The site on this Actinomycetes CdiI immunity protein domain-containing protein poses a mixed chemical problem. Its largely helical surface sets acidic and basic side chains among histidines, alanines and leucines, so a binder has to cover nonpolar patches while finding partners for the polar groups beside them. All structures and binding effects here are predicted by computation, and none is measured.

Target sequence: MDNLVRFIHARYEADCHAFAYVAQVFGGEALLDSHLPMLDLIDSLARDYTAMGPDDPRSAGLAHALRVLAQSYAEHPDYRQEWRP

Starting antibody Fv: VH: QVQLVESGGGVVRPGRSLRLSCAASGFTFSNYNMNWVRQAPGKGLEWVAYISSGGFFDYYRDSVKGRFTISRDDSKNTLYLQMNSLRTEDTAVYYCARENRWFRSPSERPIGGFVWGLGTTVTVSS VL: DIVMTQSPLSLSVTPGEPASISCRSSQSLLYSYENNHVDWYLQKPGHSPQLLIYLNSVRYSGVPDRFSGSGSGTEYTLKISRVEAEDVGVYYCMQYLETPYTFGQGTKLEIK

A model of the two together, with the target as the first chain:
């Protein structure tokens, strides 16, 4: 699921740029700050999922979590229907 | 003061390899996405490759995919570009670029854009 | 790939007069919350590019207020209200909505 992980990362970076714009224009840094840890989380999930073999008991749960995260971006043209949870 | 200093350029024949380095200072290197951008003589700017903070996500322009590898060593504050199977169309000045993005901290402002290095010249000719 | 098309490719301006450079994208660069993923760079002769404008309209620190960016969707404009001699160089727009990041062809600005 390398493409799934890359899709989520690209989408979340774009969202963070949008939040950065809102913070820049309207001064809403608290909203941006509440989303800052999500990049670290996506990085960590991506590393763990990619490092896990099919035998790791956590692999199915991480795959499901990543598919759920991708659902927020299901309208994006690069979204693939096989990523449905 | 933010500095990005590229090295490793030179003159090589087609099919050979070069490794570019970019020494970073004046900021916490590990927190930033990094890019390579090139400029052929007398031509415009062309994005080459991206590597995320932490080094896990890398992206490439189609014309270099499979030949070039971007990497980073956060312990040395250094960005790399390994260039294999070089072609004459790879001749350019190569710039290291720090991608400014929003960054965590209650006191930091979100920013965008690139901060550019000095460039290093790669010439691929027969 | 998103294509960025600049016009004009060359511009000769009398000092003190305004200048306008446009950039058109092959698809919308607007994202959530009206965010337009466009930067503008100036490359002075013999130098690396330098950031002027990011997020379409936000001036980078130290950039004079005679520079302004505007536009939305597929049409973007950099304006210089009064051109000065130090403004000579090549101007590039760049989209960073998605990889591959892409630049316009460049607009060379000269003093007449």
């Amino acid at each position: 699921m390398d493409n799934l992980v890359r899709f989520i990362h690209a989408r979340y970076e774009a969202d963070c740029h949008a939040f950065a714009y809102v913070a820049q224009v309207f001064g809403g840094e608290a909203l941006l700050d509440s989303h800052l840890p999500m990049l670290d989380l996506i990085d960590s999930l991506a590393r763990d999922y990619t490092a896990m073999g099919p035998d790791d008991p956590r692999s199915a749960g991480l795959a499901h979590a990543l598919r759920v995260l991708a659902q927020s971006y299901a309208e994006h043209p690069d979204y693939r229907q096989e990523w449905r949870p | 003061q933010v500095q990005l200093v590229e090295s490793g350029g030179g003159v090589v024949r087609p099919g050979r390899s070069l490794r570019l380095s970019c020494a970073a200072s004046g900021f916490t290197f590990s927190n930033y996405n990094m890019n390579w951008v090139r400029q052929a003589p007398g031509k415009g700017l062309e994005w080459v490759a991206y590597i995320s903070s932490g080094g896990f996500f890398d992206y490439y322009r189609d014309s270099v995919k499979g030949r070039f590898t971007i990497s980073r060593d956060d312990s040395k504050n250094t960005l790399y570009l390994q260039m294999n199977s070089l072609r004459t169309e790879d001749t350019a000045v190569y710039y290291c670029a720090r991608e400014n993005r929003w960054f965590r901290s209650p006191s930091e402002r979100p920013i965008g854009g690139f901060v550019w290095g000095l460039g290093t010249t790669v010439t691929v000719s027969s | 790939d998103i294509v960025m098309t600049q016009s004009p490719l060359s511009l000769s301006v009398t000092p003190g007069e305004p200048a306008s450079i446009s950039c058109r994208s092959s698809q919308s660069l607007l994202y959530s919350y009206e965010n337009n993923h466009v930067d503008w760079y100036l490359q002075k002769p013999g130098h690396s590019p330098q950031l002027l404008i990011y997020l379409n309209s936000v001036r980078y620190s130290g950039v004079p207020d005679r520079f302004s960016g505007s536009g939305s969707g597929t049409e973007y404009t950099l304006k210089i209200s009064r051109v000065e001699a130090e403004d000579v160089g090549v101007y590039y727009c760049m989209q960073y909505l998605e990889t591959p990041y892409t630049f316009g062809q460049g607009t060379k600005l000269e003093i007449k």

Binder residues carry H: for the heavy chain or L: for the light chain, numbered sequentially along each chain. Residues without a prefix, such as H17 or L32, belong to the target. Each design is built on and compared with the incumbent, the best design so far.

## Design 1: H:R109F

With H:R109F installed, the Fv is predicted to be an equivalent binder. The CDR-H3 arginine has no consistent partner on the target, and phenylalanine only grazes Q24, so little is lost or gained. The starting design remains the incumbent.

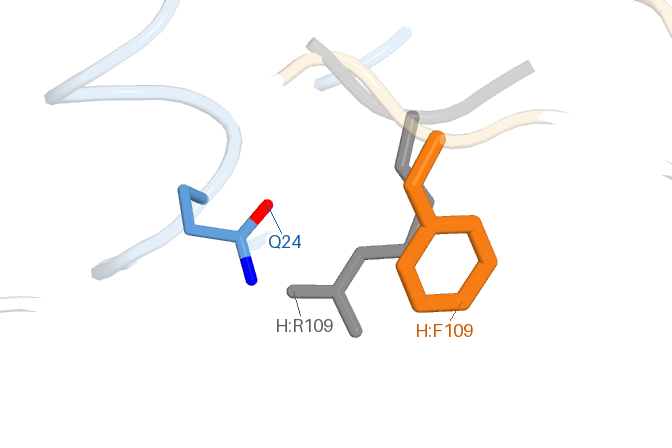
H:R109F beside Q24, with the old side chain in gray, the new one in orange and the target in blue. Each close-up shows one of several predicted models, with close polar atoms joined by dashes; the description keeps to bonds found in a majority of the models.

## Design 2: L:S32K

If L:S32K is engineered into the Fv, the target is expected to find it a tighter partner. The CDR-L1 serine scarcely reaches D15 and A18, whereas lysine lies against D15 and forms a salt bridge with it. That charge pairing plausibly supplies the gain. Elsewhere, H:F56 picks up M1 and H:F57 loses R6. The mutation is carried forward.

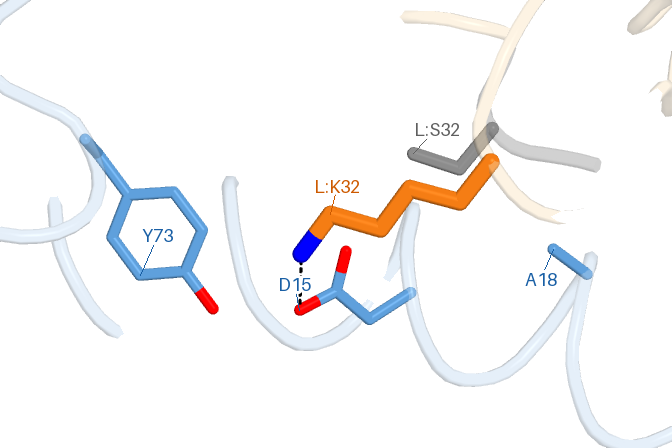
L:S32K with D15, A18 and Y73.

## Design 3: H:G54S and L:T99F

Together, H:G54S and L:T99F boost predicted affinity. In CDR-H2, serine keeps glycine's backbone hydrogen bond to R47 and adds a hydrogen bond to D43. In CDR-L3, phenylalanine covers A10, where threonine has no lasting contact. Either addition could outweigh H:F103 losing its packing against L36 and L39. Both mutations join the incumbent.

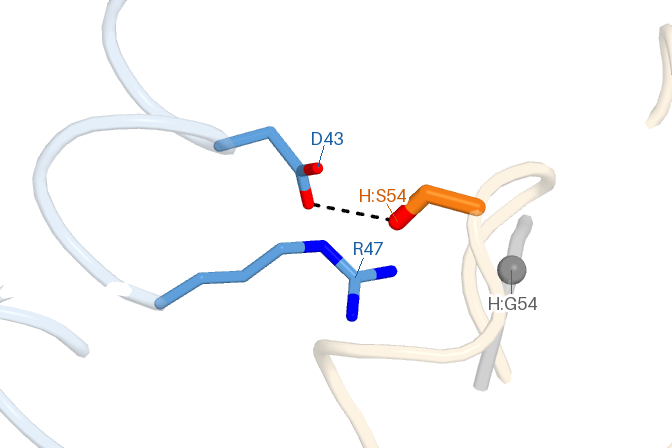
H:G54S with D43 and R47.

## Design 4: L:Y31I and L:H37D

L:Y31I with L:H37D weakens modelled binding. The CDR-L1 tyrosine spans A14, D15 and A18 and hydrogen-bonds to D15, while isoleucine merely brushes A14. Its neighbours also lose packing, L:K32 with D15 and L:Y33 with V22. Aspartate adds a hydrogen bond to H17, so the missing tyrosine is the likelier cause, though the pair does not isolate it. Neither mutation is kept.

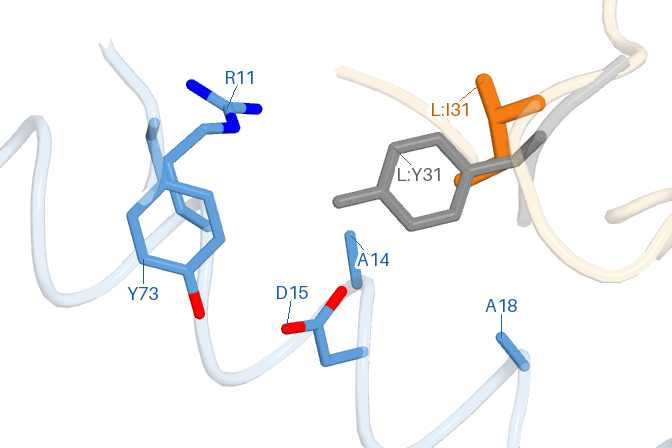
L:Y31I with R11, A14, D15, A18 and Y73.

## Design 5: H:S54G and L:V58I

The form carrying H:S54G and L:V58I is predicted to grip the target just as tightly. Glycine gives up the hydrogen bonds to D43 and R47, while the CDR-L2 isoleucine rests on Q24 as valine does. Either those bonds are worth little or isoleucine offsets their loss. The incumbent stands.

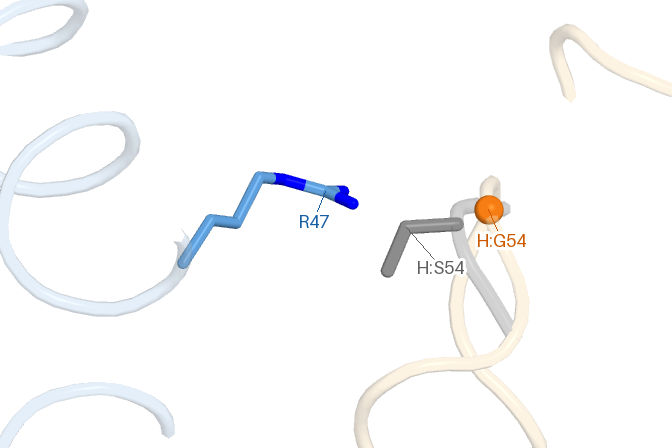
H:S54G near R47, with the old binder laid onto the new pose.

## Design 6: H:Y59L and L:E98R

The short version for H:Y59L with L:E98R: much worse predicted binding. The variant cannot be placed reliably on the target, so only the old contacts offer clues. H:Y59 in CDR-H2 hydrogen-bonds to H9 and the R6 backbone, which a leucine side chain cannot do. L:E98 in CDR-L3 sits near the like-charged D78, but it also salt-bridges R11 and hydrogen-bonds to H76, so arginine may trade one repulsion for another. Both mutations are dropped.

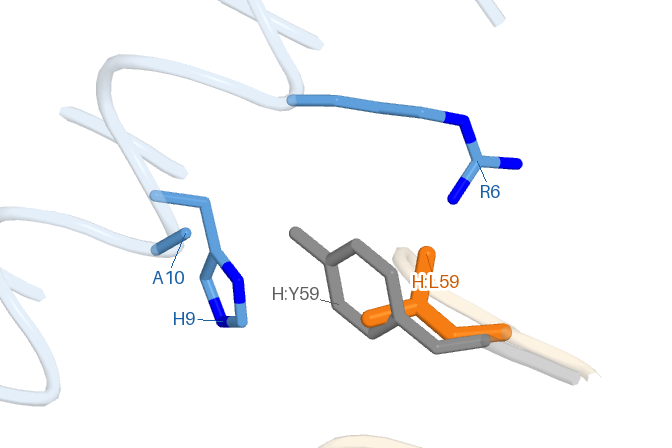
H:Y59L with R6, H9 and A10, the variant laid onto the earlier design's pose.

## Design 7: H:D58Y and L:V58T

With H:D58Y and L:V58T installed, the Fv is expected to be an inferior binder. In CDR-H2, tyrosine preserves the backbone hydrogen bond to R6 but lacks the charge for aspartate's salt bridge. Threonine, more polar than valine, retains only a glancing contact with Q24. Either loss may contribute, and new packing of H:F57 against D43 does not rescue the design. The incumbent is unchanged.

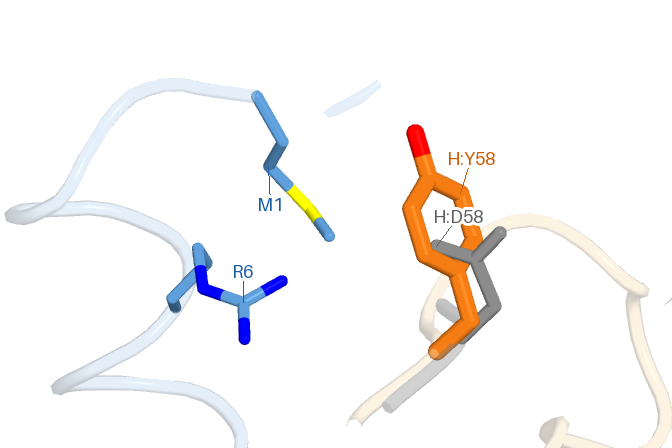
H:D58Y with M1 and R6.

## Design 8: H:F57R and L:Y101L

If H:F57R and L:Y101L are engineered in, the target is predicted to find the Fv a far looser partner. No dependable binding arrangement emerges. In the incumbent, H:F57 of CDR-H2 nestles among M1, V5, H9 and A46, a mostly nonpolar setting that probably suits a charge poorly. L:Y101 of CDR-L3 only skims H17, although it could have a structural role. Neither mutation goes forward.

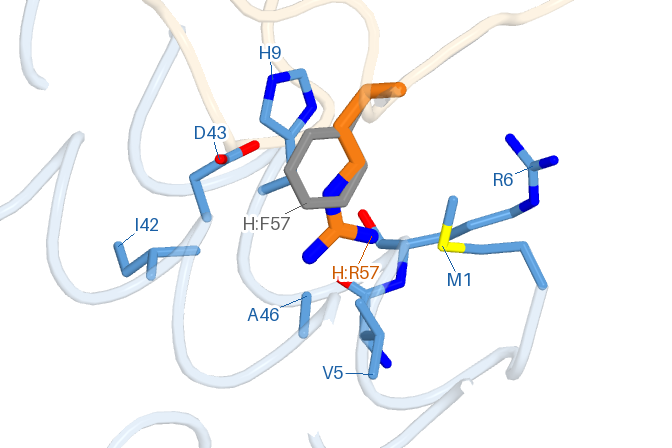
H:F57R with surrounding residues including M1, V5, H9 and A46, the variant laid onto the earlier design's pose.

## Design 9: H:R101Y and L:K32S

The H:R101Y and L:K32S mutations leave computed affinity about where it is. In CDR-H3, tyrosine settles against H17, where arginine only brushes C16 and H17. Serine surrenders the D15 salt bridge. Elsewhere, L:L55 gains Q24 and L:Y96 gains a backbone hydrogen bond to H17, while H:S54 loses its bond to R47. These changes may cancel. The incumbent keeps H:R101 and L:K32.

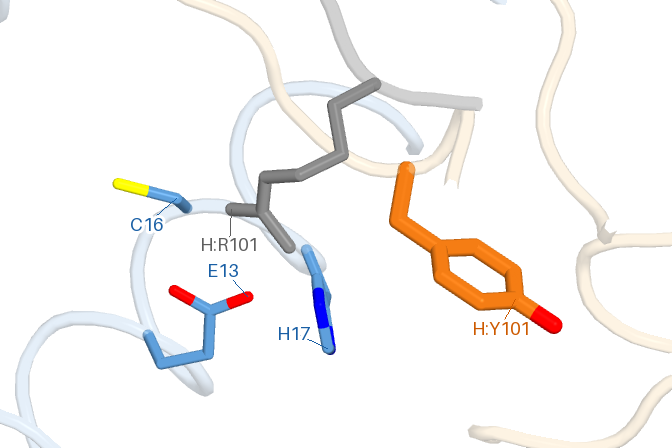
H:R101Y with E13, C16 and H17.

## Design 10: H:Y59T and L:E98Y

H:Y59T with L:E98Y greatly weakens predicted binding, and the variant's placement is uncertain. Threonine is probably too short to reproduce tyrosine's hydrogen bonds to H9 and the R6 backbone. On the light chain, tyrosine removes the negative charge near D78 but cannot salt-bridge R11. These positions again change together, so their effects remain entangled. The incumbent stays.

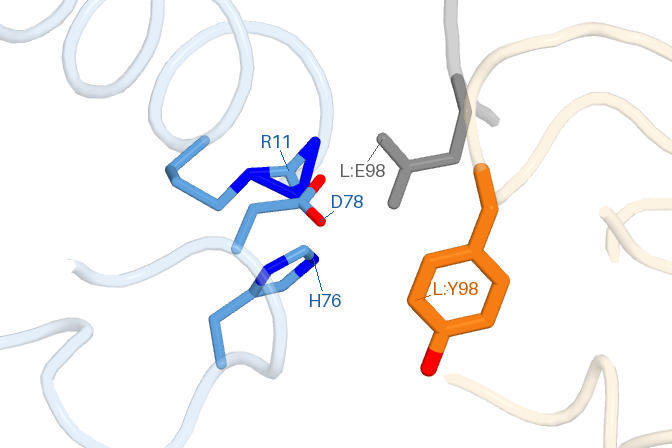
L:E98Y with R11, H76 and D78.

## Design 11: H:R104Y

The H:R104Y form is modelled as gripping the target about as tightly. Both side chains lean on L36 from CDR-H3, suggesting that an aromatic ring serves here as well as arginine's long stem. H:W102 also gains a contact with A20, without evident benefit. The mutation is not kept.

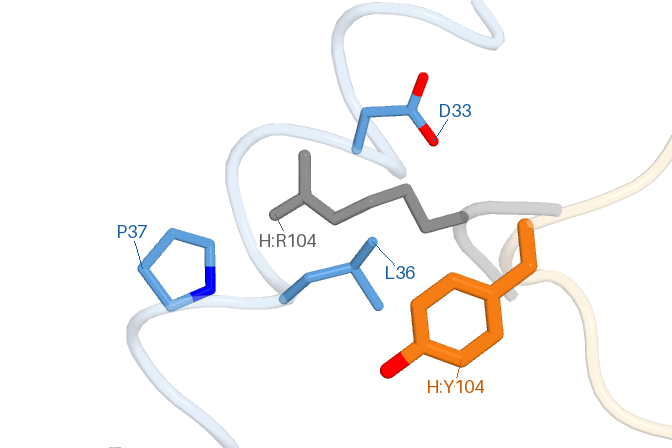
H:R104Y with D33, L36 and P37.

## Design 12: H:W102Y and L:V58I

The short version for H:W102Y with L:V58I: better expected binding. The CDR-H3 tryptophan rests on L32, whereas tyrosine fits among E13, C16, H17, L36 and L39 and hydrogen-bonds to E13. A smaller ring with a polar tip seems well matched to leucines lying beside a carboxylate. Isoleucine simply maintains the Q24 contact, so the contacts point to tyrosine without isolating it. Both mutations are carried forward.

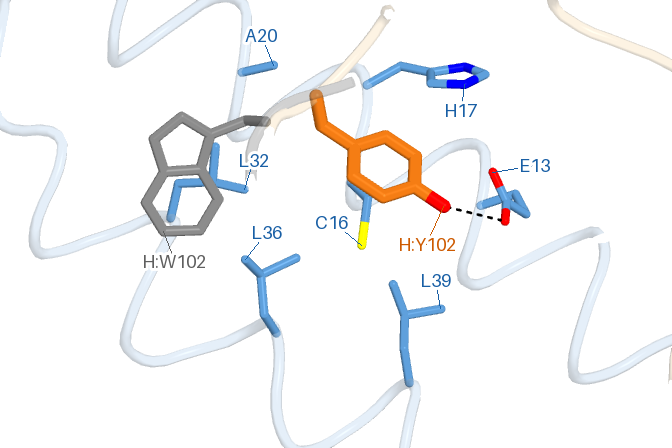
H:W102Y with E13, C16, H17, A20, L32, L36 and L39.

## Design 13: H:F103P

With H:F103P installed, the Fv is predicted to be a superior binder. Phenylalanine lies against E29 and L32, and proline keeps only L32, so the contacts do not explain the gain. Proline restricts the backbone and might steady CDR-H3 next to H:Y102, but that is conjecture. This design becomes the incumbent.

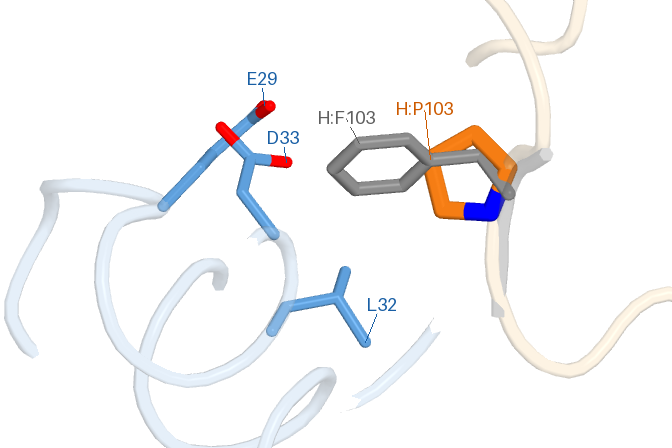
H:F103P with E29, L32 and D33.

## Design 14: H:F56W and L:N35H

If H:F56W and L:N35H are introduced, the target is expected to find the Fv a much looser partner. In CDR-H2, tryptophan holds R47 and T50 but loses phenylalanine's contact with A46, and H:S54 loses its backbone bond to R47. In CDR-L1, histidine adds H17 to asparagine's contacts with A18 and Y21, while L:L55 gains Q24. The bulkier tryptophan may displace its loop, though these modest changes hardly explain so large a drop. Both mutations are discarded.

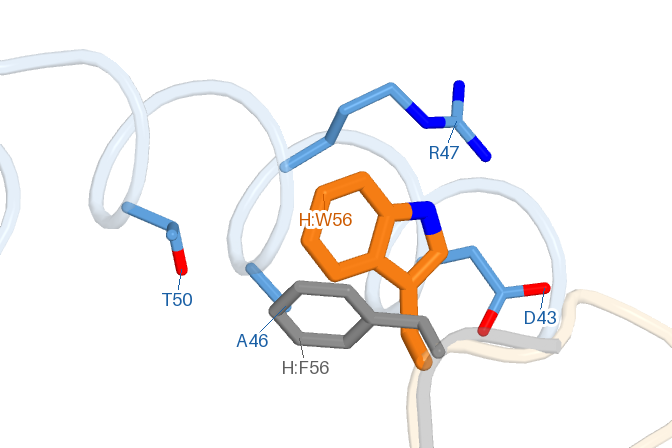
H:F56W with D43, A46, R47 and T50.

## Design 15: H:F57T and L:N35I

The H:F57T and L:N35I mutations severely compromise predicted affinity. Phenylalanine fills the space among V5, H9, I42 and A46, whereas threonine just skims R6 and H9. Nearby, H:Y50 loses H9, H:F56 loses T50, and H:Y59 loses its hydrogen bond to H9. Isoleucine retains A18 and Y21, which suggests that the damage comes mainly from removing a ring that seats CDR-H2. The incumbent holds.

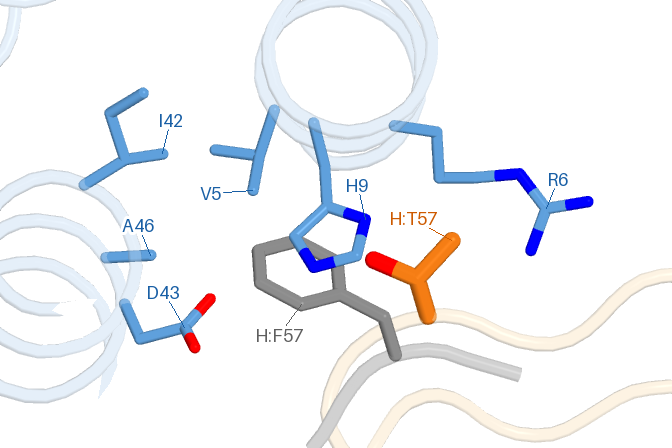
H:F57T with V5, R6, H9, I42, D43 and A46.

## Design 16: H:Y59Q and L:K32Y

H:Y59Q with L:K32Y sharply weakens computed binding and leaves no trustworthy model of the complex. Glutamine can form hydrogen bonds, but it lacks the ring that H:Y59 lays against R6 and H9. The light-chain tyrosine cannot replace lysine's salt bridge to D15. Since design 9 tolerates losing that bridge, suspicion falls on H:Y59Q, although crowding by the new tyrosine is also possible. Neither is kept.

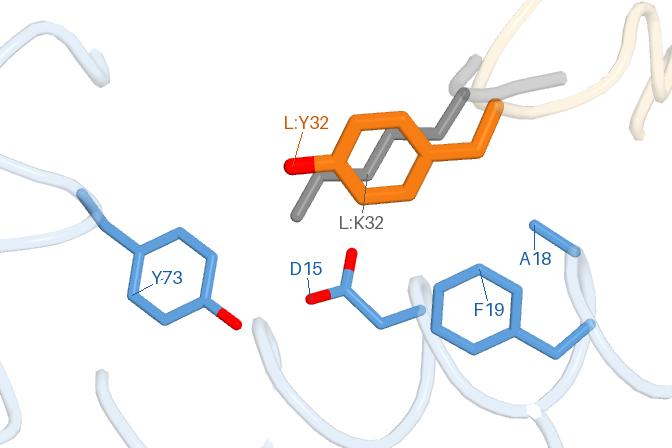
L:K32Y with D15, A18, F19 and Y73.

## Design 17: H:I111M and L:N35M

The form carrying H:I111M and L:N35M is predicted to grip the target more tightly. In CDR-H3, methionine lies against A20 and Q24, which isoleucine hardly reaches. In CDR-L1, methionine keeps Y21 and exchanges A18 for H17. Long, flexible side chains may follow this helix more closely, but neither mutation can be credited alone. Both are kept.

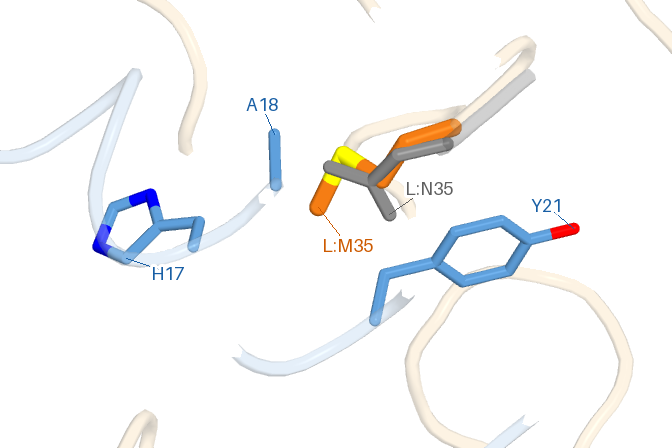
L:N35M with H17, A18 and Y21.

## The resulting Fv

Design 17 is the best overall, with a confidently modelled interface and far better predicted binding than the start. It carries H:G54S, H:W102Y, H:F103P, H:I111M, L:S32K, L:N35M, L:V58I and L:T99F.

Final sequence: VH: QVQLVESGGGVVRPGRSLRLSCAASGFTFSNYNMNWVRQAPGKGLEWVAYISSSGFFDYYRDSVKGRFTISRDDSKNTLYLQMNSLRTEDTAVYYCARENRYPRSPSERPMGGFVWGLGTTVTVSS VL: DIVMTQSPLSLSVTPGEPASISCRSSQSLLYKYEMNHVDWYLQKPGHSPQLLIYLNSIRYSGVPDRFSGSGSGTEYTLKISRVEAEDVGVYYCMQYLEFPYTFGQGTKLEIK

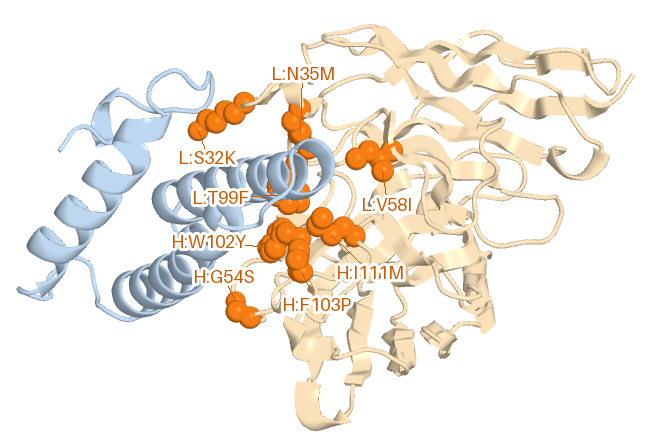
The whole final complex, with the target in pale blue, the binder in pale orange and side chains that differ from the start as orange spheres.

## What this target wants

In CDR-H2, the predictions favor a cluster of aromatic rings: H:F56 over A46, R47 and T50, H:F57 in the patch around V5 and I42, and H:Y59 hydrogen-bonded to H9 and the R6 backbone. In CDR-H3, they favor H:Y102, which meets both the leucines and E13, followed by proline. Along the helix from A10 to Q24, the preferred design offers the ring and hydroxyl of L:Y31 and the nonpolar side chains of L:F99, L:M35 and H:M111.

The predictions also favor complementary charges, with H:D58 facing R6, L:E98 facing R11 and L:K32 facing D15. H:R104 and H:R109 form salt bridges to D40 and E29 in the final model, yet each accepts an aromatic replacement in an earlier design.

They argue against shrinking or charging H:F57, enlarging H:F56, replacing H:Y59 or L:Y31, and removing the acids that face R6 and R11. Each of these cautions rests on paired mutations, and the most consistent concern H:F57 and H:Y59, where every design with a replacement is predicted to bind far worse.